# Nanobody mutations against a Bacteroidales NYN domain-containing protein

The starting design is a 113-residue nanobody that sits on a patch of helices, loops and strands of an NYN domain-containing protein from Bacteroidales.

Starting design: DVQLQASGGGSVQAGGSLRLSCVASQNVFINNPVGWYRQVPGSQRERVALIWNDIDLFAGSVEGRFTISRDNAKNSIYLQMNNLKPEDSAVYYCRAYAGRTYWGQGTQVTVSS

Target: MNTENKSIGLFIDGGYFAKINESLEEQLSLNIEISPFFKFIREEIAREHDIPLNACYITESHYFRGRYRVNDANNKHLLFSERKFEDSLIENDVIFHYKHLREIQKQGSLTVIEKGIDVWFALEAYELSLFRKFDYVVLITGDADHEMLIKKLKALKIHVILLTWDLSSESSTAKLLREEACTHLELGEYMKEDKELLKKICRSK

Structure prediction before any mutation:
Amino acid sequence: MNTENKSIGLFIDGGYFAKINESLEEQLSLNIEISPFFKFIREEIAREHDIPLNACYITESHYFRGRYRVNDANNKHLLFSERKFEDSLIENDVIFHYKHLREIQKQGSLTVIEKGIDVWFALEAYELSLFRKFDYVVLITGDADHEMLIKKLKALKIHVILLTWDLSSESSTAKLLREEACTHLELGEYMKEDKELLKKICRSK
Amino acid sequence: DVQLQASGGGSVQAGGSLRLSCVASQNVFINNPVGWYRQVPGSQRERVALIWNDIDLFAGSVEGRFTISRDNAKNSIYLQMNNLKPEDSAVYYCRAYAGRTYWGQGTQVTVSS
């Protein structure tokens, strides 16, 4: 039995995570509670890999999202709700990676651009994993563009866990992405086997 | 096009029981989040009970006192409310989520102390 500490790096695609939480709220009137959610992730990895729980830790958590500018009057409401969510993440030691959203005129209309977040996510996840030497990396994303990130992390001998949560009858996760991960932890399917999951990691809105 | 009809509300003394029923015009309760919400004037609707994938979810204030069930043959869901308290007084709405939210017309529950 290996008694060495095992480290987990958690990388959250903020756009994807926000859509999950919005869907939980819309469909079930629930929101994810971050601390129980992280505890669940840690416990599941420990259980699946036969690691004593006191030797298995999420050592770093990273969140990537665009953020609205304060000086945009239409965006003040959005900034307030994002800050309350951010406070929850900060209380759980999440490291934030934000880019300010840009509004530009294209063909006479105003367009909000959240460009480069996916590239930034992949570069930071890879670089941090290279230097931190995580034993496990959990990616919370459904974006097919991250298939190569998974391949690169596996080349570092990291066990890559793709965590997704499909709340509809149709999967939104790209097939190549989920097939490339070492483990695909799909919480929509997990719930069929563990009826207590929602009560464990969610709170009524 | 989906019609939800709620019934079974009324007045009851504290400690009493009521059973609410909701009948759908189409089969929208199978494989969809379905349940009961309530609203006190001046407040937003709050989830009371909900079924999804054989998982039952309850508001903390009603857990242990309320139960929810589904009868697919009758396109119906039910809310059994036991040990009612004055704070349970509200308009109760049945709800189904099937690509969008569908609401019933509501049924009043009044609990006297």
């Amino acid at each position: 039995m290996n008694t060495e500490n095992k480290s987990i790096g958690l990388f959250i695609d903020g756009g994807y995570f926000a859509k999950i939480n919005e869907s939980l709220e819309e469909q079930l009137s629930l929101n994810i509670e971050i601390s129980p959610f992280f505890k669940f992730i840690r416990e599941e990895i420990a259980r699946e890999h036969d690691i004593p729980l006191n030797a298995c830790y999420i050592t770093e958590s990273h969140y990537f999202r665009g953020r609205y500018r304060v000086n945009d009057a239409n965006n003040k409401h959005l900034l307030f709700s994002e800050r309350k969510f951010e406070d929850s993440l900060i209380e759980n030691d999440v490291i934030f990676h934000y880019k300010h959203l840009r509004e530009i005129q294209k063909q006479g209309s105003l367009t909000v651009i959240e460009k480069g977040i996916d590239v930034w996510f992949a570069l930071e996840a890879y670089e941090l994993s290279l230097f931190r030497k995580f034993d496990y990396v959990v990616l919370i994303t459904g974006d097919a563009d991250h298939e190569m990130l998974i391949k690169k992390l596996k080349a570092l001998k990291i066990h890559v866990i793709l965590l997704t949560w499909d709340l509809s009858s149709e999967s939104s996760t790209a097939k190549l992405l989920r097939e490339e991960a070492c483990t695909h932890l799909e919480l929509g399917e997990y719930m069929k086997e563990d009826k207590e999951l929602l009560k464990k990691i969610c709170r009524s809105k | 096009d989906v019609q939800l009809q709620a019934s079974g509300g009324g007045s009851v003394q504290a400690g009493g029981s009521l059973r609410l029923s909701c009948v759908a015009s189409q089969n929208v309760f199978i494989n969809n989040p379905v349940g009961w919400y309530r609203q006190v004037p001046g407040s937003q609707r709050e989830r009371v009970a909900l079924i999804w994938n054989d998982i039952d979810l309850f508001a903390g204030s009603v857990e242990g006192r309320f139960t929810i069930s589904r009868d697919n043959a009758k396109n119906s869901i039910y809310l059994q409310m036991n040990n009612l308290k004055p704070e349970d007084s509200a308009v109760y709405y049945c709800r189904a989520y099937a690509g969008r939210t569908y609401w019933g017309q509501g049924t009043q529950v009044t609990v006297s102390s």

Numbering is sequential along each chain, not by an antibody scheme. The binder's Pro33, Tyr37, Arg47, Leu50, Arg95 and Tyr97 gather around the target's Glu26 to Ser29. From CDR2, Trp52, Ile55 and Leu57 cover a largely nonpolar surface that includes target Leu28, Leu167, Met191 and Leu198.

All structures and outcomes here are computed, not measured. Each mutant is made from, and compared with, the baseline, meaning the best design so far.

1. P33V modifies the binder's CDR1, and predicted affinity rises. Valine lies against target Gln27 and Leu28 as proline does, but CDR2 shifts: Trp52 and Asn53 gain hydrogen bonds to the target backbone at Leu167 and Gly188, respectively. Removing the rigid proline may let the loops settle better. This mutant becomes the baseline.

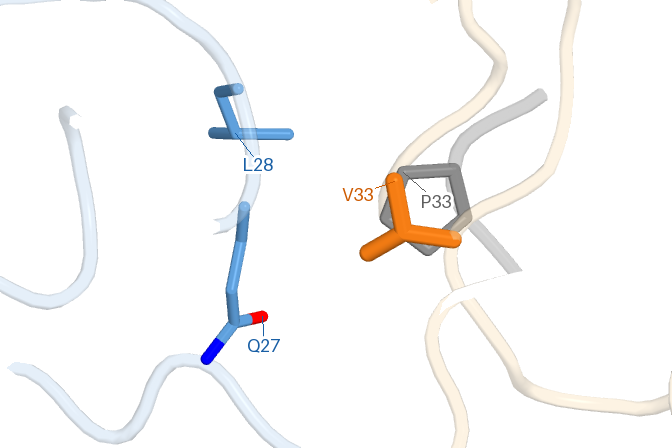
P33V beside target Gln27 and Leu28, with the old side chain gray, the new one orange and target residues blue. Only one of the repeated predictions is pictured each time, with dashes for its possible hydrogen bonds; some don't hold up in repeat predictions, and the text doesn't count them.

2. If the binder carries Y97W in CDR3, it is expected to bind about as strongly. Tryptophan keeps tyrosine's packing against target Glu26 and Gln27 and adds a hydrogen bond to the latter, without evident benefit. Either aromatic ring seems to serve, and the baseline keeps Tyr97.

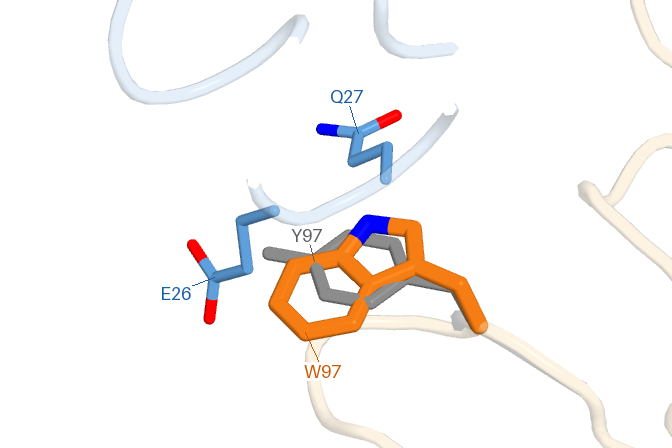
Y97W with target Glu26 and Gln27.

3. With L50Y in CDR2, modelled binding gets much worse. Leucine rests on target Leu28, whereas the mutant cannot be placed reliably, so its contacts are unknown. The larger ring may not fit this nonpolar contact. Leu50 stays.

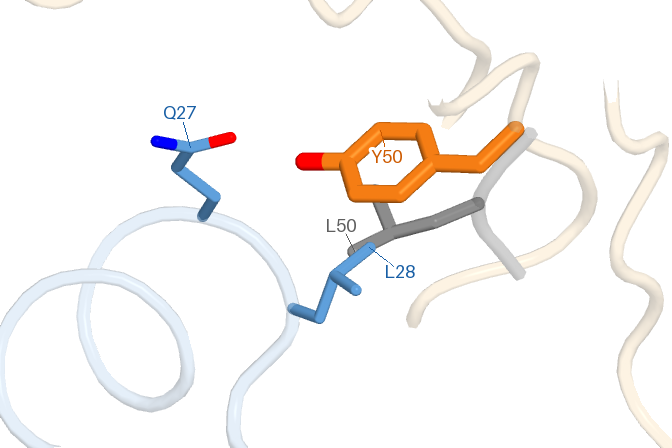
L50Y with target Gln27 and Leu28.

4. The sequence containing L57S, also in CDR2, is predicted to bind far more loosely. In the baseline, Leu57 touches target Leu28 and Leu198. The mutant has no dependable bound arrangement to inspect, but a small polar serine would presumably leave those leucines poorly covered. Leu57 stays.

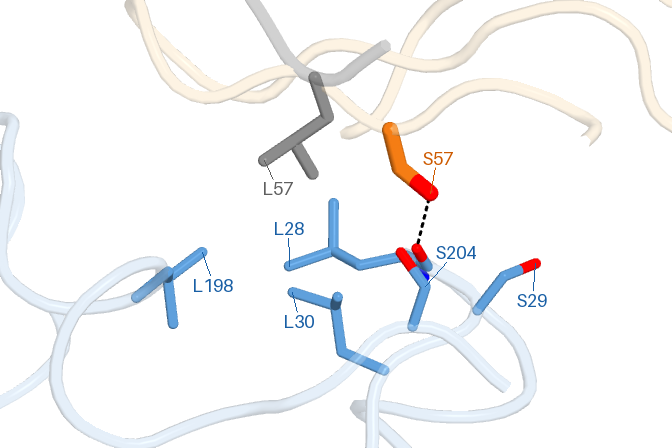
L57S with target Leu28, Ser29, Leu30, Leu198 and Ser204.

5. N31G and V33P together alter CDR1, and predicted affinity falls. Glycine gives up a marginal contact with target Ser169. Proline still meets target Gln27 and Leu28, but the two CDR2 hydrogen bonds gained in mutant 1 disappear. That reversal points to proline, although a contribution from glycine cannot be excluded. Neither mutation is kept.

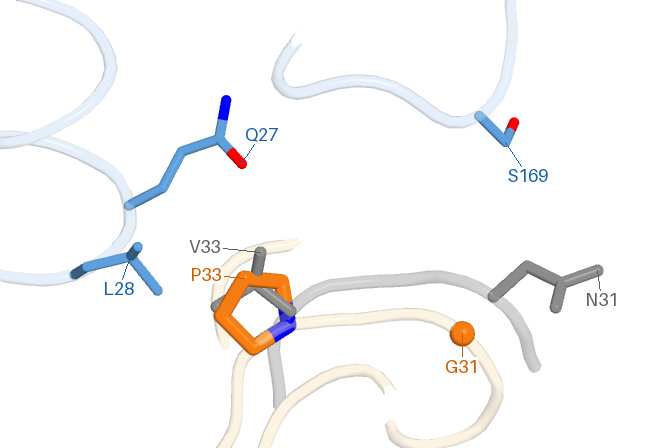
N31G and V33P with target Gln27, Leu28 and Ser169.

6. If W52Y is made in CDR2, the binder is expected to bind more strongly. Tyrosine keeps tryptophan's packing on target Leu28, Leu167 and Leu198. It gives up contact with target Met191 and the bond to the Leu167 backbone, and it hydrogen-bonds to target Trp165 where tryptophan only packs. A smaller ring with a polar tip appears to suit this surface. This mutant becomes the baseline.

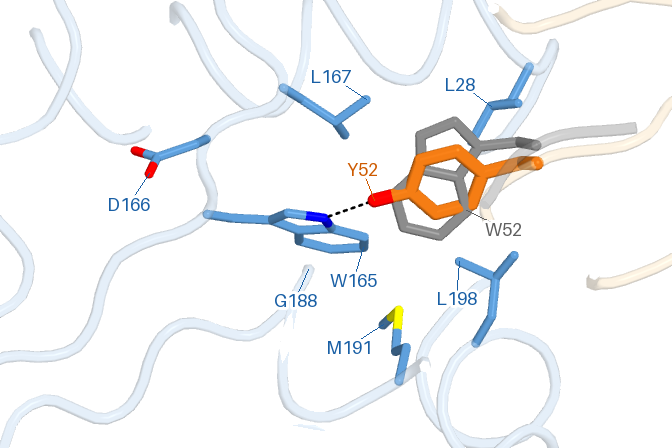
W52Y with target residues including Leu28, Trp165, Leu167, Met191 and Leu198.

7. When it comes to L57Y, computed binding gets much worse. Leucine now contacts target Leu198 and Lys199, while tyrosine keeps only the first, and binder Tyr52 loses its own contact with target Leu198. A new salt bridge from binder Glu63 to target Lys199 does not compensate. Taken with L57S, this suggests a need for a medium-sized nonpolar side chain. Leu57 stays.

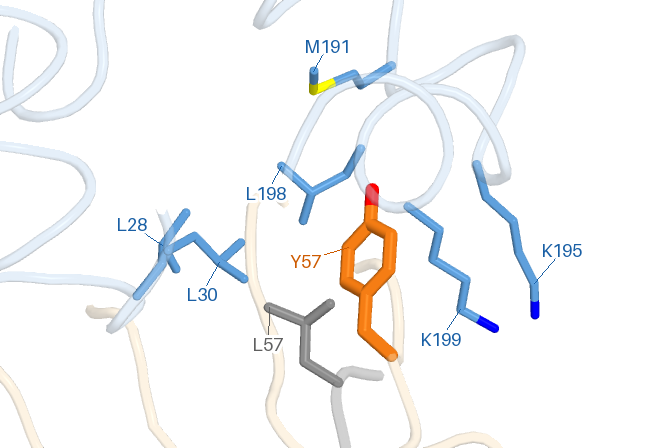
L57Y with target residues including Leu28, Leu30, Leu198 and Lys199.

8. The sequence containing L50T is predicted to bind more loosely. Threonine only grazes target Gln27 and Leu28, where leucine packs against the latter. Framework Tyr37 and Arg47 lose hydrogen bonds to target Ser29 and Ser204, although CDR1 gains bonds to target Ser169. Threonine is probably too short and polar, as tyrosine is probably too bulky. The baseline is unchanged.

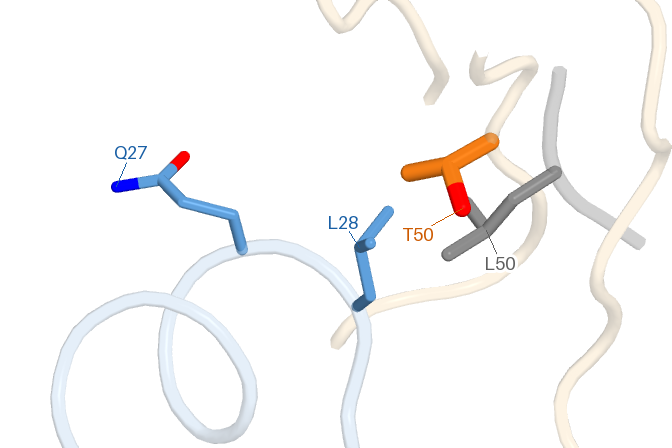
L50T with target Gln27 and Leu28.

9. Y52V modifies CDR2, and predicted affinity falls sharply. Valine touches target Leu28 and Met191 but lacks tyrosine's contacts with target Leu167 and Leu198 and its hydrogen bond to target Trp165. Binder Ile55 also slips off target Leu198. Spanning this surface seems to take the reach of an aromatic ring. Tyr52 stays.

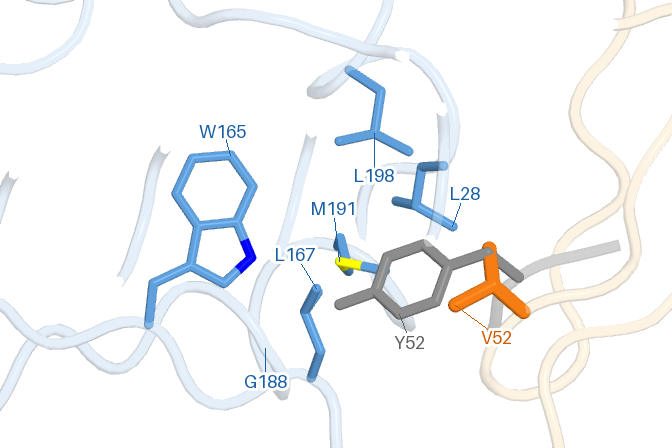
Y52V with target residues including Leu28, Trp165, Leu167, Met191 and Leu198.

10. If CDR2 takes both Y52W and D56E, the binder is expected to bind less strongly. Tryptophan trades the hydrogen bond with target Trp165 for one to the backbone of target Leu167. Either acid at position 56 only brushes target Lys199. Mutant 6 isolates the opposite swap at position 52, making tryptophan the likelier cause. Neither mutation is kept.

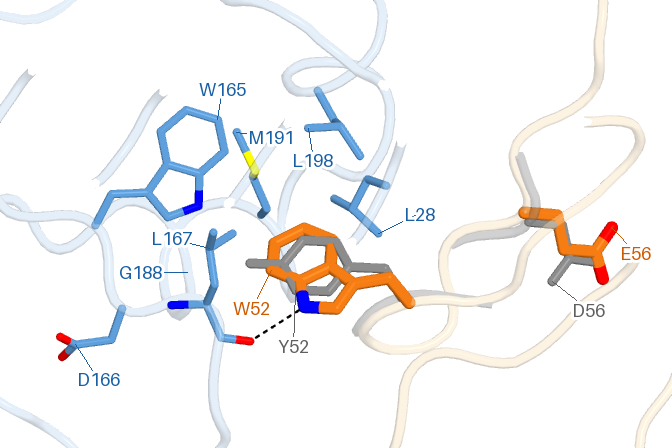
Y52W and D56E with target residues including Leu28, Trp165, Leu167 and Met191.

11. With N53L in CDR2 and T101P in CDR3, modelled binding gets better. Asparagine hydrogen-bonds to the backbone of target Gly188 and leans on target Lys192; leucine instead packs against that glycine, keeping the main-chain bond to target Lys195. Position 101 makes no lasting target contact before or after, but nearby binder Tyr97 gains a hydrogen bond to target Glu26. Better packing or a stiffer CDR3 could be responsible, and the two cannot be separated. Both mutations enter the baseline.

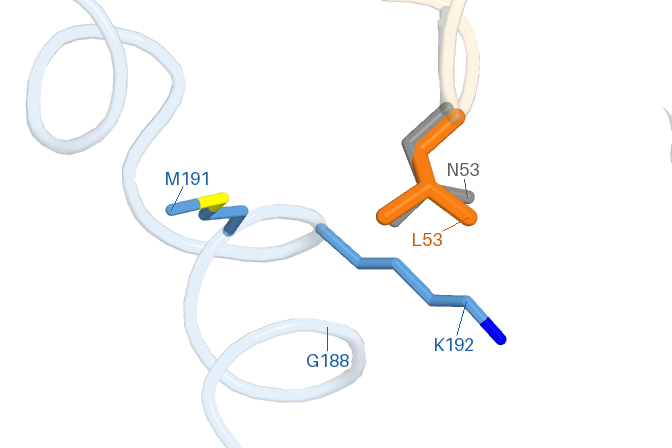
N53L with target Gly188, Met191 and Lys192.

12. The sequence containing N31T in CDR1 is predicted to bind about as tightly. Threonine drops asparagine's faint contact with target Ser169, while binder Leu53 picks up target Lys192. The lost contact appears to matter little. Asn31 stays.

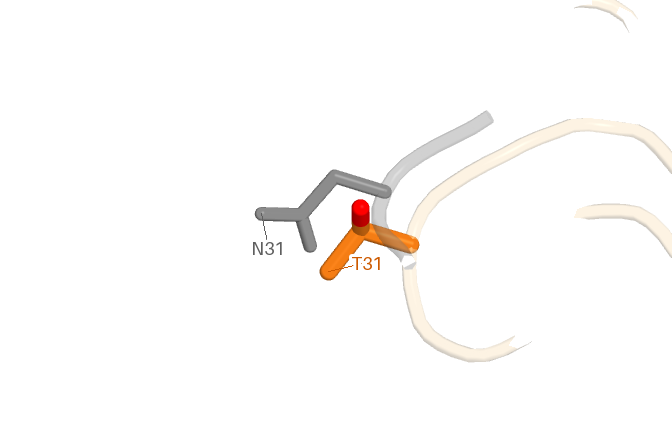
N31T, with no target residue near enough to draw.

13. I30S changes the neighbouring CDR1 position, and predicted affinity holds roughly steady. Neither isoleucine nor serine consistently reaches the target, which probably explains why the change in size and polarity is tolerated. Ile30 stays.

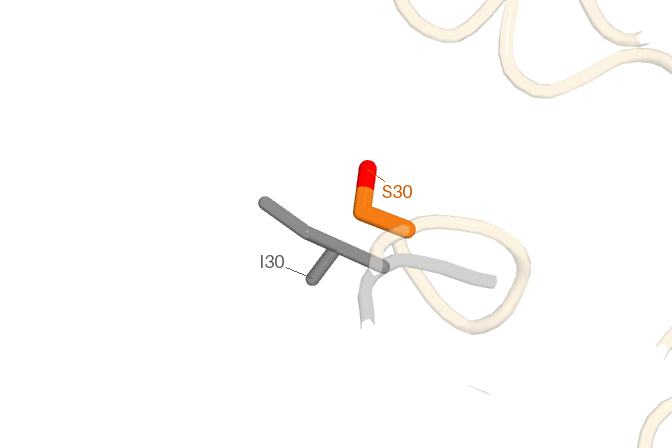
I30S, with no target residue near enough to draw.

14. If R95G is made in CDR3, the binder is expected to bind far less strongly. Arginine hydrogen-bonds to the backbone of target Glu26 and Gln27 and lies along the latter. Glycine does none of this, and binder Tyr37 also loses its bond to target Ser29. Arginine's long reach and hydrogen-bond donors likely suit the carbonyls near this helix end. Arg95 stays.

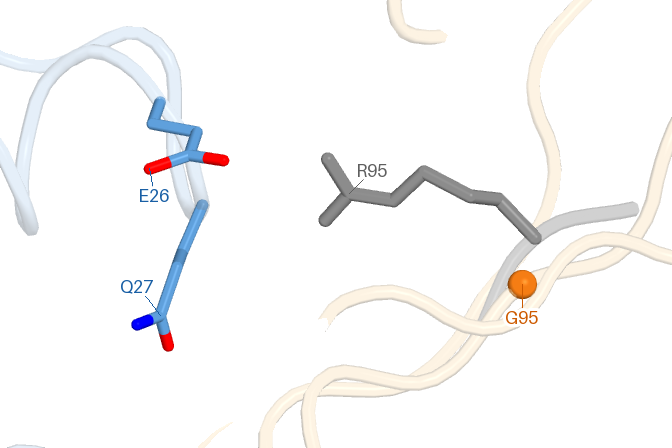
R95G with target Glu26 and Gln27.

15. When it comes to L53H in CDR2, computed binding stays about where it is. Leucine's packing on target Gly188 and main-chain bond to target Lys195 give way to a hydrogen bond with that glycine's backbone and contact with target Lys192. The exchange seems roughly even, so leucine is not uniquely suited here. The baseline keeps Leu53.

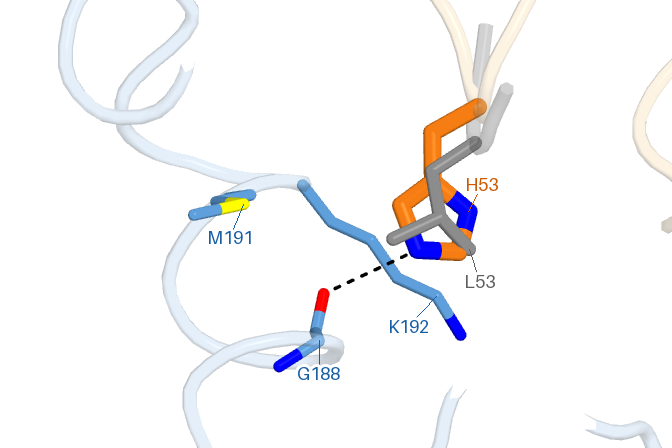
L53H with target Gly188, Met191 and Lys192.

16. The sequence containing Y97E is predicted to bind far more loosely. Glutamate still touches target Gln27 but loses tyrosine's packing and hydrogen bond with target Glu26. Binder Arg95 also lets go of target Gln27, and binder Tyr37 of target Ser29. Since tryptophan is tolerated here, loss of the ring is a plausible cause, perhaps with repulsion from target Glu26. Tyr97 stays.

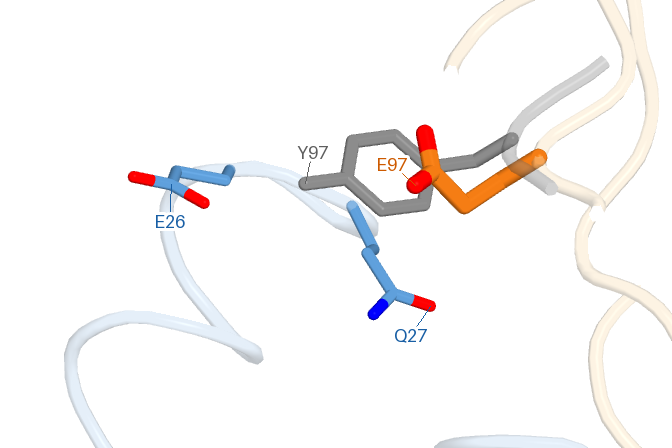
Y97E with target Glu26 and Gln27.

The best design is mutant 11, which carries P33V, W52Y, N53L and T101P. It is predicted to bind far better than the starting design, and its interface is modelled with confidence.

Final design: DVQLQASGGGSVQAGGSLRLSCVASQNVFINNVVGWYRQVPGSQRERVALIYLDIDLFAGSVEGRFTISRDNAKNSIYLQMNNLKPEDSAVYYCRAYAGRPYWGQGTQVTVSS

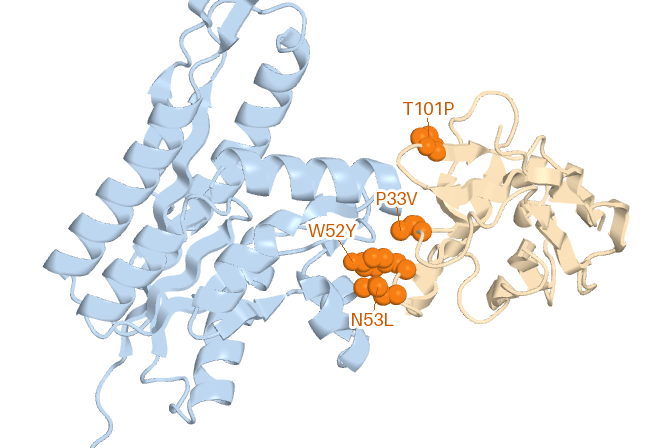
The final complex, with the target pale blue, the binder pale orange and side chains that differ from the start as orange spheres.

Against this target, the predictions favor a binder that holds two adjoining areas. On the nonpolar surface around target Leu28, Leu167 and Leu198, they favor leucine at binder positions 50 and 57 and an aromatic at 52, preferably tyrosine, which can hydrogen-bond to target Trp165. At target Glu26 and Gln27, they favor binder Arg95 for backbone hydrogen bonds, tyrosine or tryptophan at 97, and valine over proline at 33. Binder Tyr37, Arg47 and Ile55 add contacts, though no mutant tests them directly. Position 53 accepts leucine or histidine, and positions 30 and 31 tolerate serine and threonine, respectively. The changes to avoid, by these predictions, are bulky rings or small polar residues at 50 and 57, a short side chain at 52, removal of the arginine at 95, and an acid at 97.